# Antibody edits against a bacterial HPr family phosphocarrier protein

The target, an HPr family phosphocarrier protein: MREITYVLKAPMGLHGRPAGLLAGAAGKYKCAIEVGSPAKMVNAKRVIGVMALTLKQGNEVTMTFDGDDEEAAAAFFADFLEKNV

The starting antibody Fv, numbered sequentially along each chain: VH: QVQLVQSGAELKKPGSSVKVSCKASGYTLTDSFMNWVKQAPGQGLEWIGRIRPSDDKTHYNQDFKDKATLTVDKSTNTAYMELSSLRSEDTAVYYCARKLLNALADWGQGTLVTVSS VL: DIQMTQSPSTLSASVGDRVTITCKASENVFHALSWYQQKPGKAPKLLIYGASNLQTGVPSRFSGSGSGTDFTLTISSLQPDDFATYYCGQLYSRPITFGQGTKVEVK

This is the structural model for those sequences.
């Protein structure tokens, strides 16, 4: 299992297009992926759940990766979060 | 401000169990992941596992999955670790530690568990 | 599991010395590396998180550097309060793993 934690820098946080892009990219991996905060983690592959997190600028976001391709997924999303959120 | 206060030292016989408490103050338990760490006498740090208090999801170090059970009581803002079937090699100081970002930011004072016949 | 190897295991130093401790991960942990100080009978204390970020309340003589697999903790001018054991830990991959420790002792 891999885990990454990031502080959202984007003014609008993780909503709208970034949430859709995150869910779409997560769907390409076989491993189980969660996203959220310690208070609430959701399936990252479900765009509605990701959008419902309502994570904003300055909030901590955590992603976890569990399965065969977890290393590749974690590496991709480490870059994704830095560039898009 | 953030403070983790653990229950006192325990002297136990082989085959018994022990439940260590970790009471949090200065934050709400569900706002962070709670970890547990073992330090045997004169040894380094060994991660036992962690719990996500919001939904009780746990992950254990494989070496502890049949030894340790992690729980929380949200109403008292307290995390617990139970060690079962105690043996002499379970003698150690046990720490609770709160994860913040990419680190174990706040630590309890430790609970010495001594197992002797 | 990701193995964390610290060097040296023991270090003798004098007040005022520059002290360097290294930590090597067996696999890429990106920046998910932290440094802890522990004194006898006390809990570990966080010094550095995210490889290079100084924790609040920690003296600026402590600094961390590195990413991926090779990490360094530096104490620019050792003080009497700094004689302790230091651990690195990675929180990227489960199980969370720590280095074996580096004891910094008076020369």
């Amino acid at each position: 299992m891999r885990e990454i934690t990031y502080v959202l820098k984007a003014p609008m946080g993780l909503h709208g297009r970034p949430a859709g892009l995150l869910a779409g990219a997560a769907g390409k991996y076989k491993c189980a992926i969660e996203v959220g905060s310690p208070a609430k983690m959701v399936n990252a592959k479900r765009v509605i759940g990701v959008m419902a997190l309502t994570l904003k600028q300055g909030n901590e976001v955590t992603m976890t990766f569990d399965g065969d391709d977890e290393e590749a997924a974690a590496a991709f999303f480490a870059d994704f979060l830095e560039k898009n959120v | 401000q953030v403070q983790l206060v653990q229950s006192g030292a325990e002297l136990k016989k082989p085959g018994s169990s022990v439940k260590v408490s970790c009471k949090a103050s200065g934050y709400t338990l569900t706002d962070s992941f709670m970890n547990w760490v073992k330090q045997a006498p004169g040894q380094g740090l060994e991660w036992i596992g962690r719990i996500r208090p919001s939904d009780d999801k746990t992950h254990y170090n494989q070496d502890f999955k049949d030894k340790a059970t992690l729980t929380v009581d949200k109403s008292t803002n307290t995390a617990y670790m139970e060690l079962s079937s105690l043996r002499s090699e379970d003698t150690a100081v046990y720490y609770c530690a709160r994860k913040l970002l990419n680190a174990l930011a706040d630590w309890g004072q430790g609970t010495l568990v001594t197992v002797s016949s | 599991d990701i193995q964390m190897t610290q060097s040296p295991s023991t270090l003798s130093a004098s007040v005022g010395d520059r002290v360097t401790i290294t930590c090597k991960a067996s696999e890429n942990v990106f920046h998910a590396l932290s440094w802890y100080q522990q004194k006898p009978g006390k809990a570990p204390k966080l010094l550095i998180y995210g490889a290079s970020n100084l924790q609040t309340g920690v003296p600026s003589r402590f600094s961390g550097s590195g990413s991926g697999t090779d990490f360094t903790l530096t104490i620019s001018s050792l003080q009497p309060d700094d004689f302790a054991t230091y651990y690195c830990g990675q929180l990227y991959s489960r199980p969370i793993t720590f280095g074996q420790g580096t004891k910094v002792e008076v020369k």

Every structure and outcome here is computed, and none is measured.

## Light-chain CDR3 and the heavy-chain loops

Problem: Heavy-chain Ser54 hydrogen-bonds to the backbone of target Pro38 and Ala39. Light-chain Leu91 grazes target Glu3, while light-chain Tyr92 bonds to Glu3 backbone to backbone and rests on target Arg2, Ile4 and Ala74. What are asparagine in place of Ser54, glycine in place of Leu91 and phenylalanine in place of Tyr92 likely to do to binding?

Solution: Likely diminish it greatly. No reliable pose emerges, so contacts cannot explain the loss. The starting design remains the parent sequence, the best so far and the basis for the next variant.

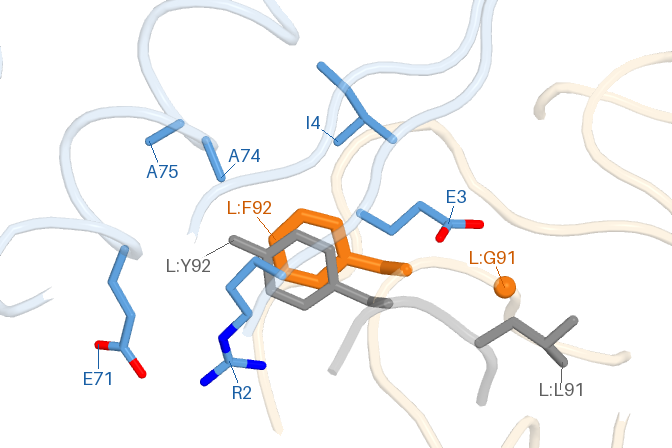
Light-chain phenylalanine in place of Tyr92 and glycine in place of Leu91, with old side chains gray, new ones orange and target residues, including Arg2, Glu3 and Ile4, blue. These views use one predicted model apiece and draw its polar contacts as dashes; some don't hold up in repeat predictions, and the text doesn't count them.

Problem: Heavy-chain Leu101 lies against target Glu60 and bonds to it through its backbone. Light-chain Leu91 grazes target Glu3, and light-chain Ser93 hydrogen-bonds to target Arg2. Does a variant with threonine in place of Leu101, arginine in place of Leu91 and lysine in place of Ser93 strengthen, weaken or preserve predicted binding?

Solution: Weakens it sharply, by this estimate. Added positive charge near target Arg2 may be unwelcome, but the pose is too uncertain to tell.

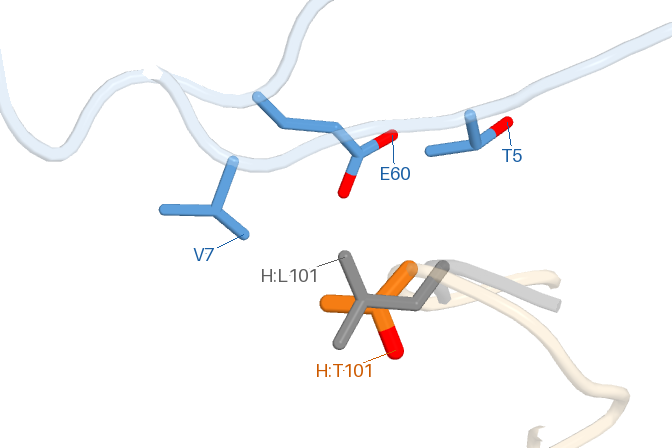
Threonine in place of heavy-chain Leu101, laid onto the earlier pose beside target Thr5, Val7 and Glu60.

Problem: Heavy-chain Ser32 brushes target Pro38, heavy-chain Ser54 bonds to that same loop, and light-chain Phe30 rests on target Ala75. With alanine in place of Ser32, arginine in place of Ser54 and histidine in place of Phe30, should the variant bind worse than the parent sequence?

Solution: Yes, far worse in the prediction. The complex cannot be modelled with confidence, and no single edit can be blamed.

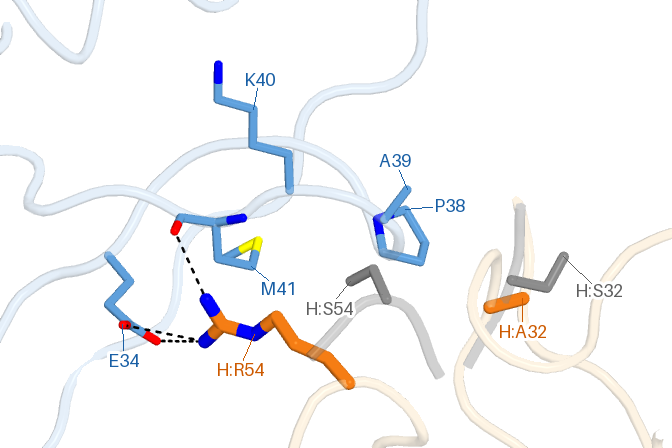
Heavy-chain arginine in place of Ser54 and alanine in place of Ser32, with target Glu34, Pro38, Ala39 and Met41.

Problem: Consider glutamate alone in place of heavy-chain Ser32, which just reaches target Pro38. Is this variant expected to bind better or worse than the parent sequence?

Solution: Much worse; predicted binding drops. There is no dependable pose to inspect, though repulsion from this glutamate-rich target surface is a plausible cause.

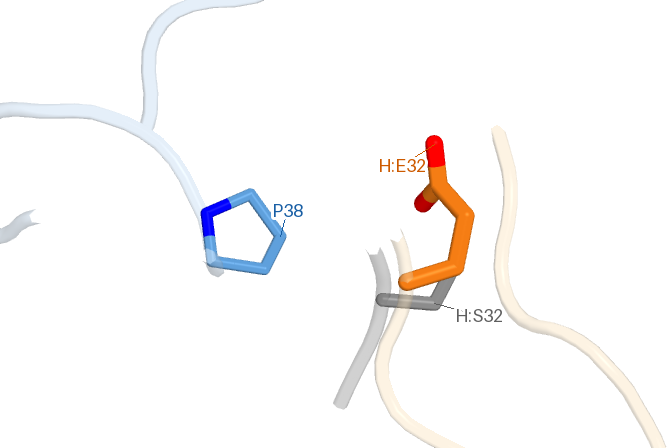
Glutamate in place of heavy-chain Ser32, with target Pro38.

## Light-chain CDR1

Problem: Light-chain Leu33 makes no lasting contact with the target. Is the binder improved by phenylalanine in place of Leu33?

Solution: It appears so: predicted binding improves, and the edit enters the parent sequence. The phenylalanine makes no lasting target contact either, so contacts do not explain the gain. Its larger ring may steady the loop from within the antibody.

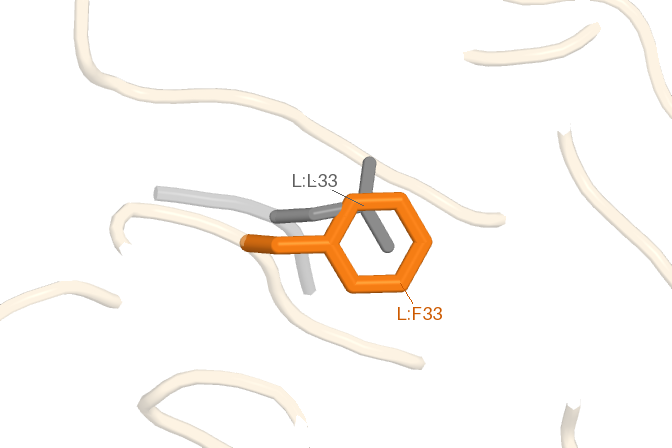
Phenylalanine in place of light-chain Leu33, with no target residue near enough to draw.

## Around target Glu3, Pro38 and Glu60

Problem: Heavy-chain Phe33 rests on target Pro38. Heavy-chain Lys99 and light-chain Arg94 both form salt bridges with target Glu3, and bond to target Thr5 and Met1 respectively. Do asparagine in place of Phe33, aspartate in place of Lys99 and serine in place of Arg94 improve or worsen predicted binding?

Solution: Neither; the set looks neutral, and the parent sequence stays. Both salt bridges vanish, heavy-chain Asp99 sits near the like-charged Glu3, and heavy-chain Asn33 makes only glancing contact. Light-chain Ser94 keeps the backbone bond to Met1. New contacts may compensate: heavy-chain Arg52 meets target Pro38, and heavy-chain Asn102 hydrogen-bonds to target Glu3 and Thr5.

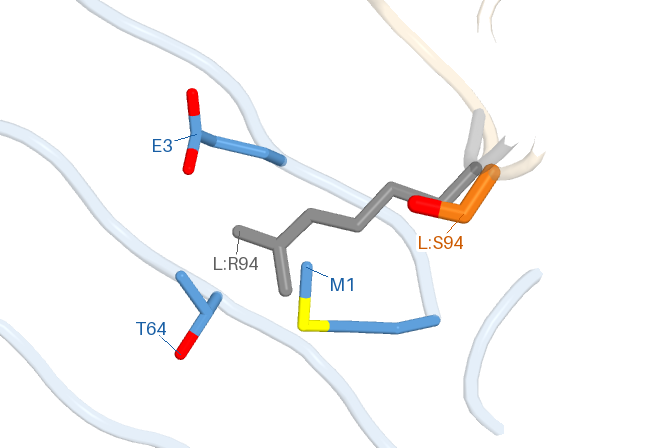
Serine in place of light-chain Arg94, with target Met1, Glu3 and Thr64.

Problem: Heavy-chain Asp31 and Leu100 skim target Pro38 and Glu60 respectively, while heavy-chain Leu101 lies against Glu60. What are valine in place of Asp31, phenylalanine in place of Leu100 and glutamate in place of Leu101 likely to do to binding?

Solution: Likely diminish it severely. The valine and phenylalanine remain marginal contacts. Heavy-chain Glu101 keeps the backbone bond to target Glu60 but trades packing for an encounter between negative charges, making it the likeliest cause, though it is not tested alone.

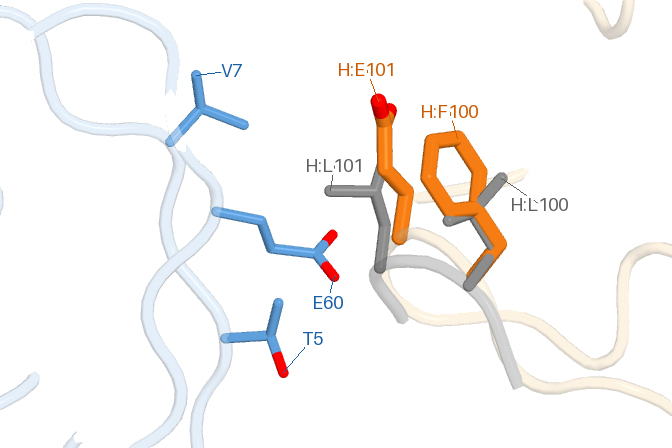
Heavy-chain glutamate in place of Leu101 and phenylalanine in place of Leu100, with target Thr5, Val7 and Glu60.

Problem: The ring of heavy-chain Phe33 sits against target Pro38. Does leucine in place of Phe33 strengthen, weaken or preserve predicted binding?

Solution: Weakens it, by this estimate. Leucine hardly reaches Pro38. The salt bridge from heavy-chain Arg52 to target Glu34 also goes, as do backbone bonds from heavy-chain Thr30 to target Ala39 and from light-chain Arg94 to target Met1. The ring probably helps seat the wider interface, although the neutral variant containing asparagine suggests that other changes can offset its loss.

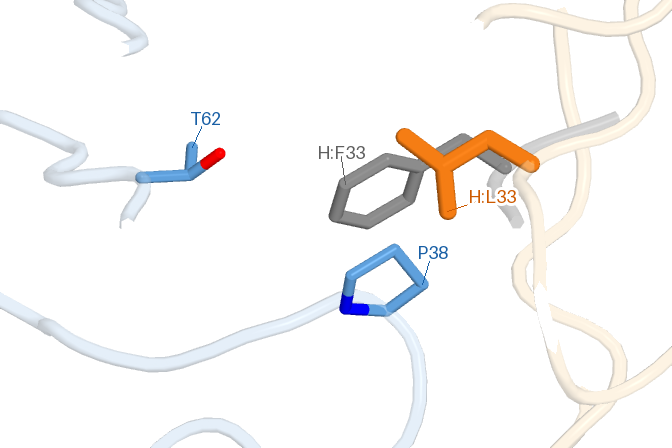
Leucine in place of heavy-chain Phe33, with target Pro38 and Thr62.

Problem: In the parent sequence, heavy-chain Thr30 shares a backbone hydrogen bond with target Ala39. Should a variant with tyrosine in place of Thr30 bind worse?

Solution: Yes, it is predicted to bind worse. The bond disappears, and tyrosine only skims target Pro38 and Ala39. Since any residue has a backbone, the side chain presumably acts by shifting the loop.

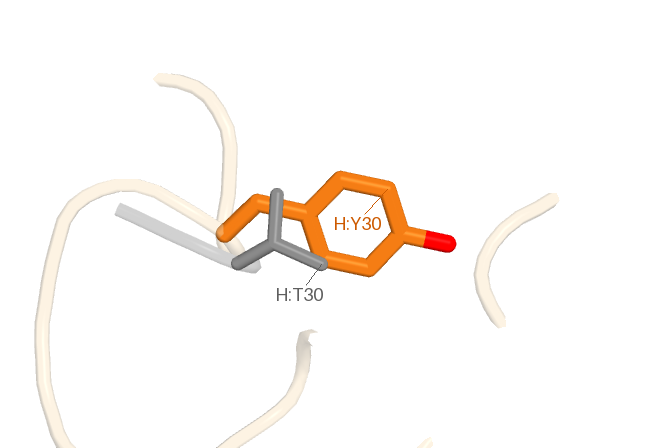
Tyrosine in place of heavy-chain Thr30, with no target residue near enough to draw.

## Along the target strand from Glu3 to Val7

Problem: Heavy-chain Asn102 bonds to the backbone of target Thr5, light-chain Ala32 has no consistent target contact, and light-chain Arg94 engages target Met1 and Glu3. With proline in place of Asn102, glutamate in place of Ala32 and histidine in place of Arg94, is binding expected to be better or worse?

Solution: Better; predicted binding improves, and all three edits join the parent sequence. Light-chain Glu32 lies against target Ile4 and bonds to the Thr5 backbone, while heavy-chain Pro102 rests on Thr5. Light-chain His94 keeps the Met1 contacts without the Glu3 salt bridge, and heavy-chain Phe33 now reaches target Thr62. Closer coverage of the strand may explain the gain, which belongs to the set as a whole.

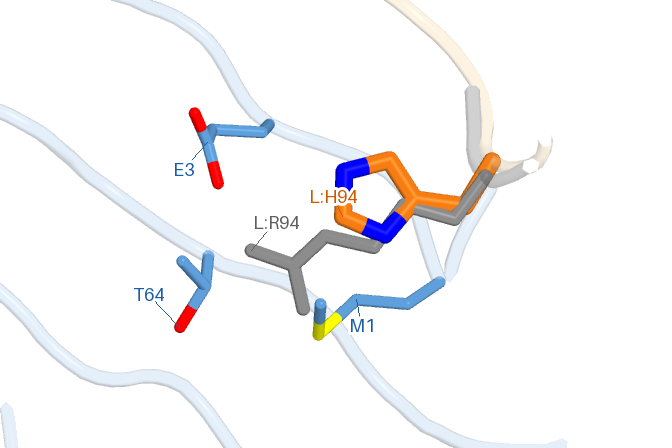
Histidine in place of light-chain Arg94, with target Met1, Glu3 and Thr64.

Problem: Heavy-chain Ser54 bonds to target Pro38 and touches Ala39, heavy-chain Leu101 contacts target Val7 and Glu60, and heavy-chain Pro102 rests on target Thr5. Is the binder improved by alanine in place of Ser54, tyrosine in place of Leu101 and valine in place of Pro102?

Solution: It appears so: modelled binding improves, and this variant becomes the parent sequence. The tyrosine spans target Thr5, Tyr6, Val7 and Glu60, retaining the backbone bond. Valine still meets Thr5, and alanine touches Ala39 without the Pro38 bond. Light-chain His31 now engages target Thr5 and Tyr6, and heavy-chain Phe33 reaches target Glu3. The broad tyrosine ring plausibly suits the exposed strand, though its share is not isolated.

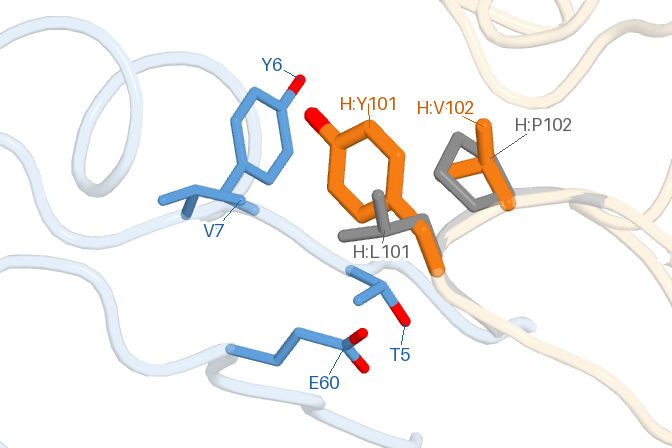
Heavy-chain tyrosine in place of Leu101 and valine in place of Pro102, with target Thr5, Tyr6, Val7 and Glu60.

Problem: Heavy-chain Phe33 touches target Glu3, Pro38 and Thr62. Heavy-chain Arg52 pairs with target Glu34 and rests on Met41, while light-chain Glu32 engages target Ile4 and Thr5. Do aspartate in place of Phe33, threonine in place of Arg52 and aspartate in place of Glu32 improve or worsen predicted binding?

Solution: They worsen it greatly. Heavy-chain Asp33 brings negative charge near target Glu3, threonine loses the salt bridge, and light-chain Asp32 scarcely reaches the strand. Shorter reach and repulsion probably both contribute.

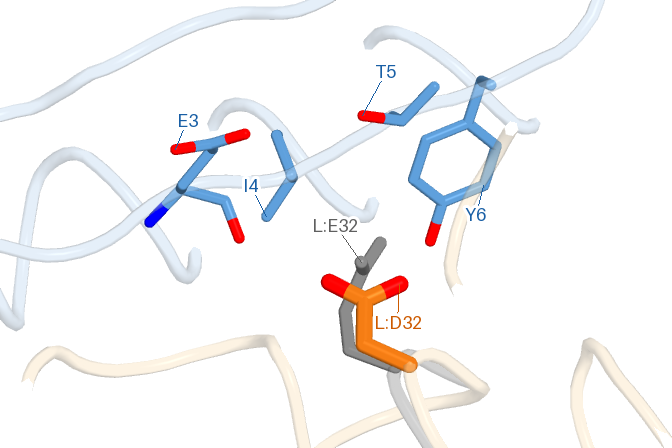
Aspartate in place of light-chain Glu32, with target Glu3, Ile4, Thr5 and Tyr6.

Problem: Heavy-chain Lys99 engages target Glu3 and Thr5, heavy-chain Leu100 skims target Glu60, and heavy-chain Val102 meets Thr5. What are tyrosine in place of Lys99, histidine in place of Leu100 and tyrosine in place of Val102 likely to do to binding?

Solution: Likely diminish it sharply. Both new tyrosines contact Thr5, but the salt bridge to Glu3 is gone and histidine finds no stable target partner. Heavy-chain Tyr101 loses target Thr5 and Tyr6, and heavy-chain Phe33 loses Glu3, suggesting that the added rings crowd their neighbours.

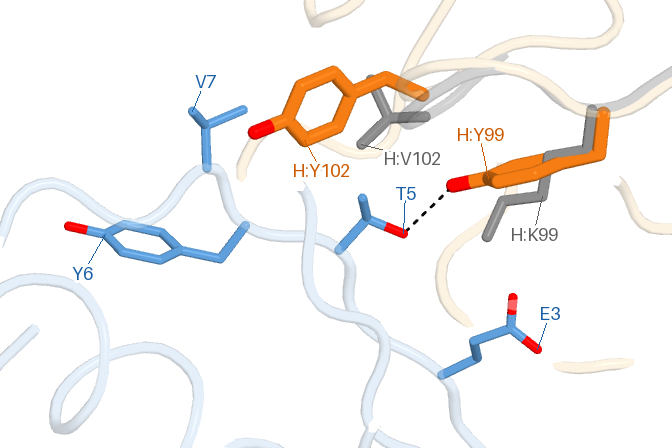
Heavy-chain tyrosines in place of Val102 and Lys99, with target Glu3, Thr5, Tyr6 and Val7.

## Heavy-chain CDR1 and CDR3

Problem: Heavy-chain Ser32 brushes target Pro38, heavy-chain Phe33 touches target Glu3, Pro38 and Thr62, and heavy-chain Tyr101 covers target Thr5 to Val7 and Glu60. Do glycine in place of Ser32, methionine in place of Phe33 and leucine in place of Tyr101 strengthen, weaken or preserve predicted binding?

Solution: They weaken it greatly, by this estimate. Glycine still brushes Pro38, methionine keeps only Pro38, and leucine keeps only Glu60. The lost aromatic packing seems to outweigh a new hydrogen bond from light-chain His94 to target Glu3, and glycine may also loosen the loop.

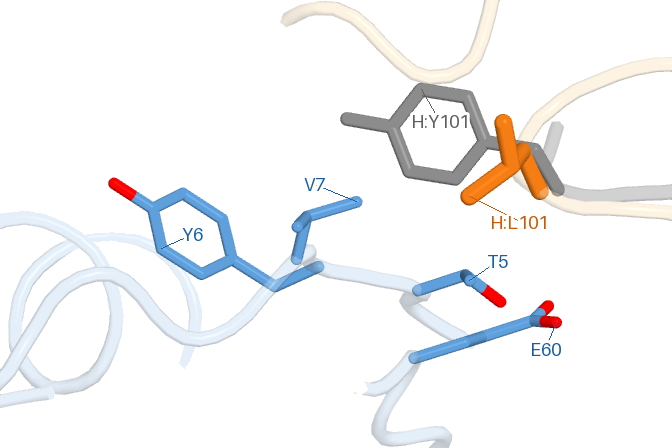
Leucine in place of heavy-chain Tyr101, with target Thr5, Tyr6, Val7 and Glu60.

Problem: Heavy-chain Ser32 makes only slight contact with target Pro38. Should a variant with phenylalanine in place of Ser32 bind worse than the parent sequence?

Solution: No, predicted binding is about the same, and the edit is not kept. The ring only brushes Pro38. Heavy-chain Arg52 gains contact with that proline, while heavy-chain Phe33 loses target Glu3. This tolerance of bulk suggests that the earlier glutamate suffers from its charge, although the parent sequences differ.

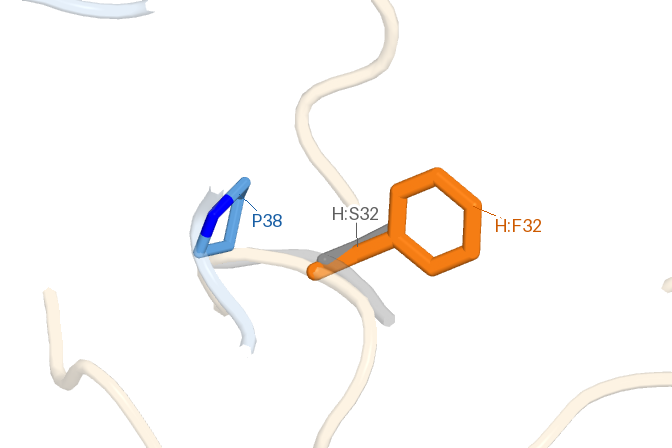
Phenylalanine in place of heavy-chain Ser32, with target Pro38.

## The whole interface

The best design carries heavy-chain Ala54, Tyr101 and Val102 with light-chain Glu32, Phe33 and His94. It is predicted to bind far better than the start, with a confidently modelled interface.

Its sequence: VH: QVQLVQSGAELKKPGSSVKVSCKASGYTLTDSFMNWVKQAPGQGLEWIGRIRPADDKTHYNQDFKDKATLTVDKSTNTAYMELSSLRSEDTAVYYCARKLYVALADWGQGTLVTVSS VL: DIQMTQSPSTLSASVGDRVTITCKASENVFHEFSWYQQKPGKAPKLLIYGASNLQTGVPSRFSGSGSGTDFTLTISSLQPDDFATYYCGQLYSHPITFGQGTKVEVK

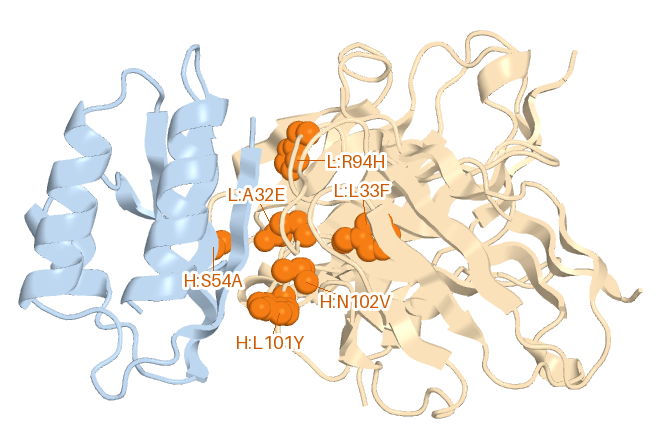
The final complex, with the target pale blue, the binder pale orange and side chains that differ from the start as orange spheres.

The predictions favor close coverage of the target from Met1 to Val7. The heavy chain supplies an aromatic residue at 101 beside a compact nonpolar one at 102. The light chain supplies the reach of Glu32, along with His31, Tyr92 and a backbone bond from position 94, which needs no arginine. These preferences come from combined edits.

Single edits favor phenylalanine at heavy-chain 33, against target Pro38, threonine over tyrosine at heavy-chain 30, and phenylalanine at light-chain 33, which seems to act indirectly. The best design also keeps positive partners for the target's acids: heavy-chain Arg50 and Lys99 for Glu3, and heavy-chain Arg52 and Lys57 for Glu34.

The predictions disfavor glutamate at heavy-chain 32. Less certainly, they also disfavor acids at heavy-chain 33 and 101, shorter side chains at heavy-chain 52 and light-chain 32, and extra rings crowded around heavy-chain Tyr101.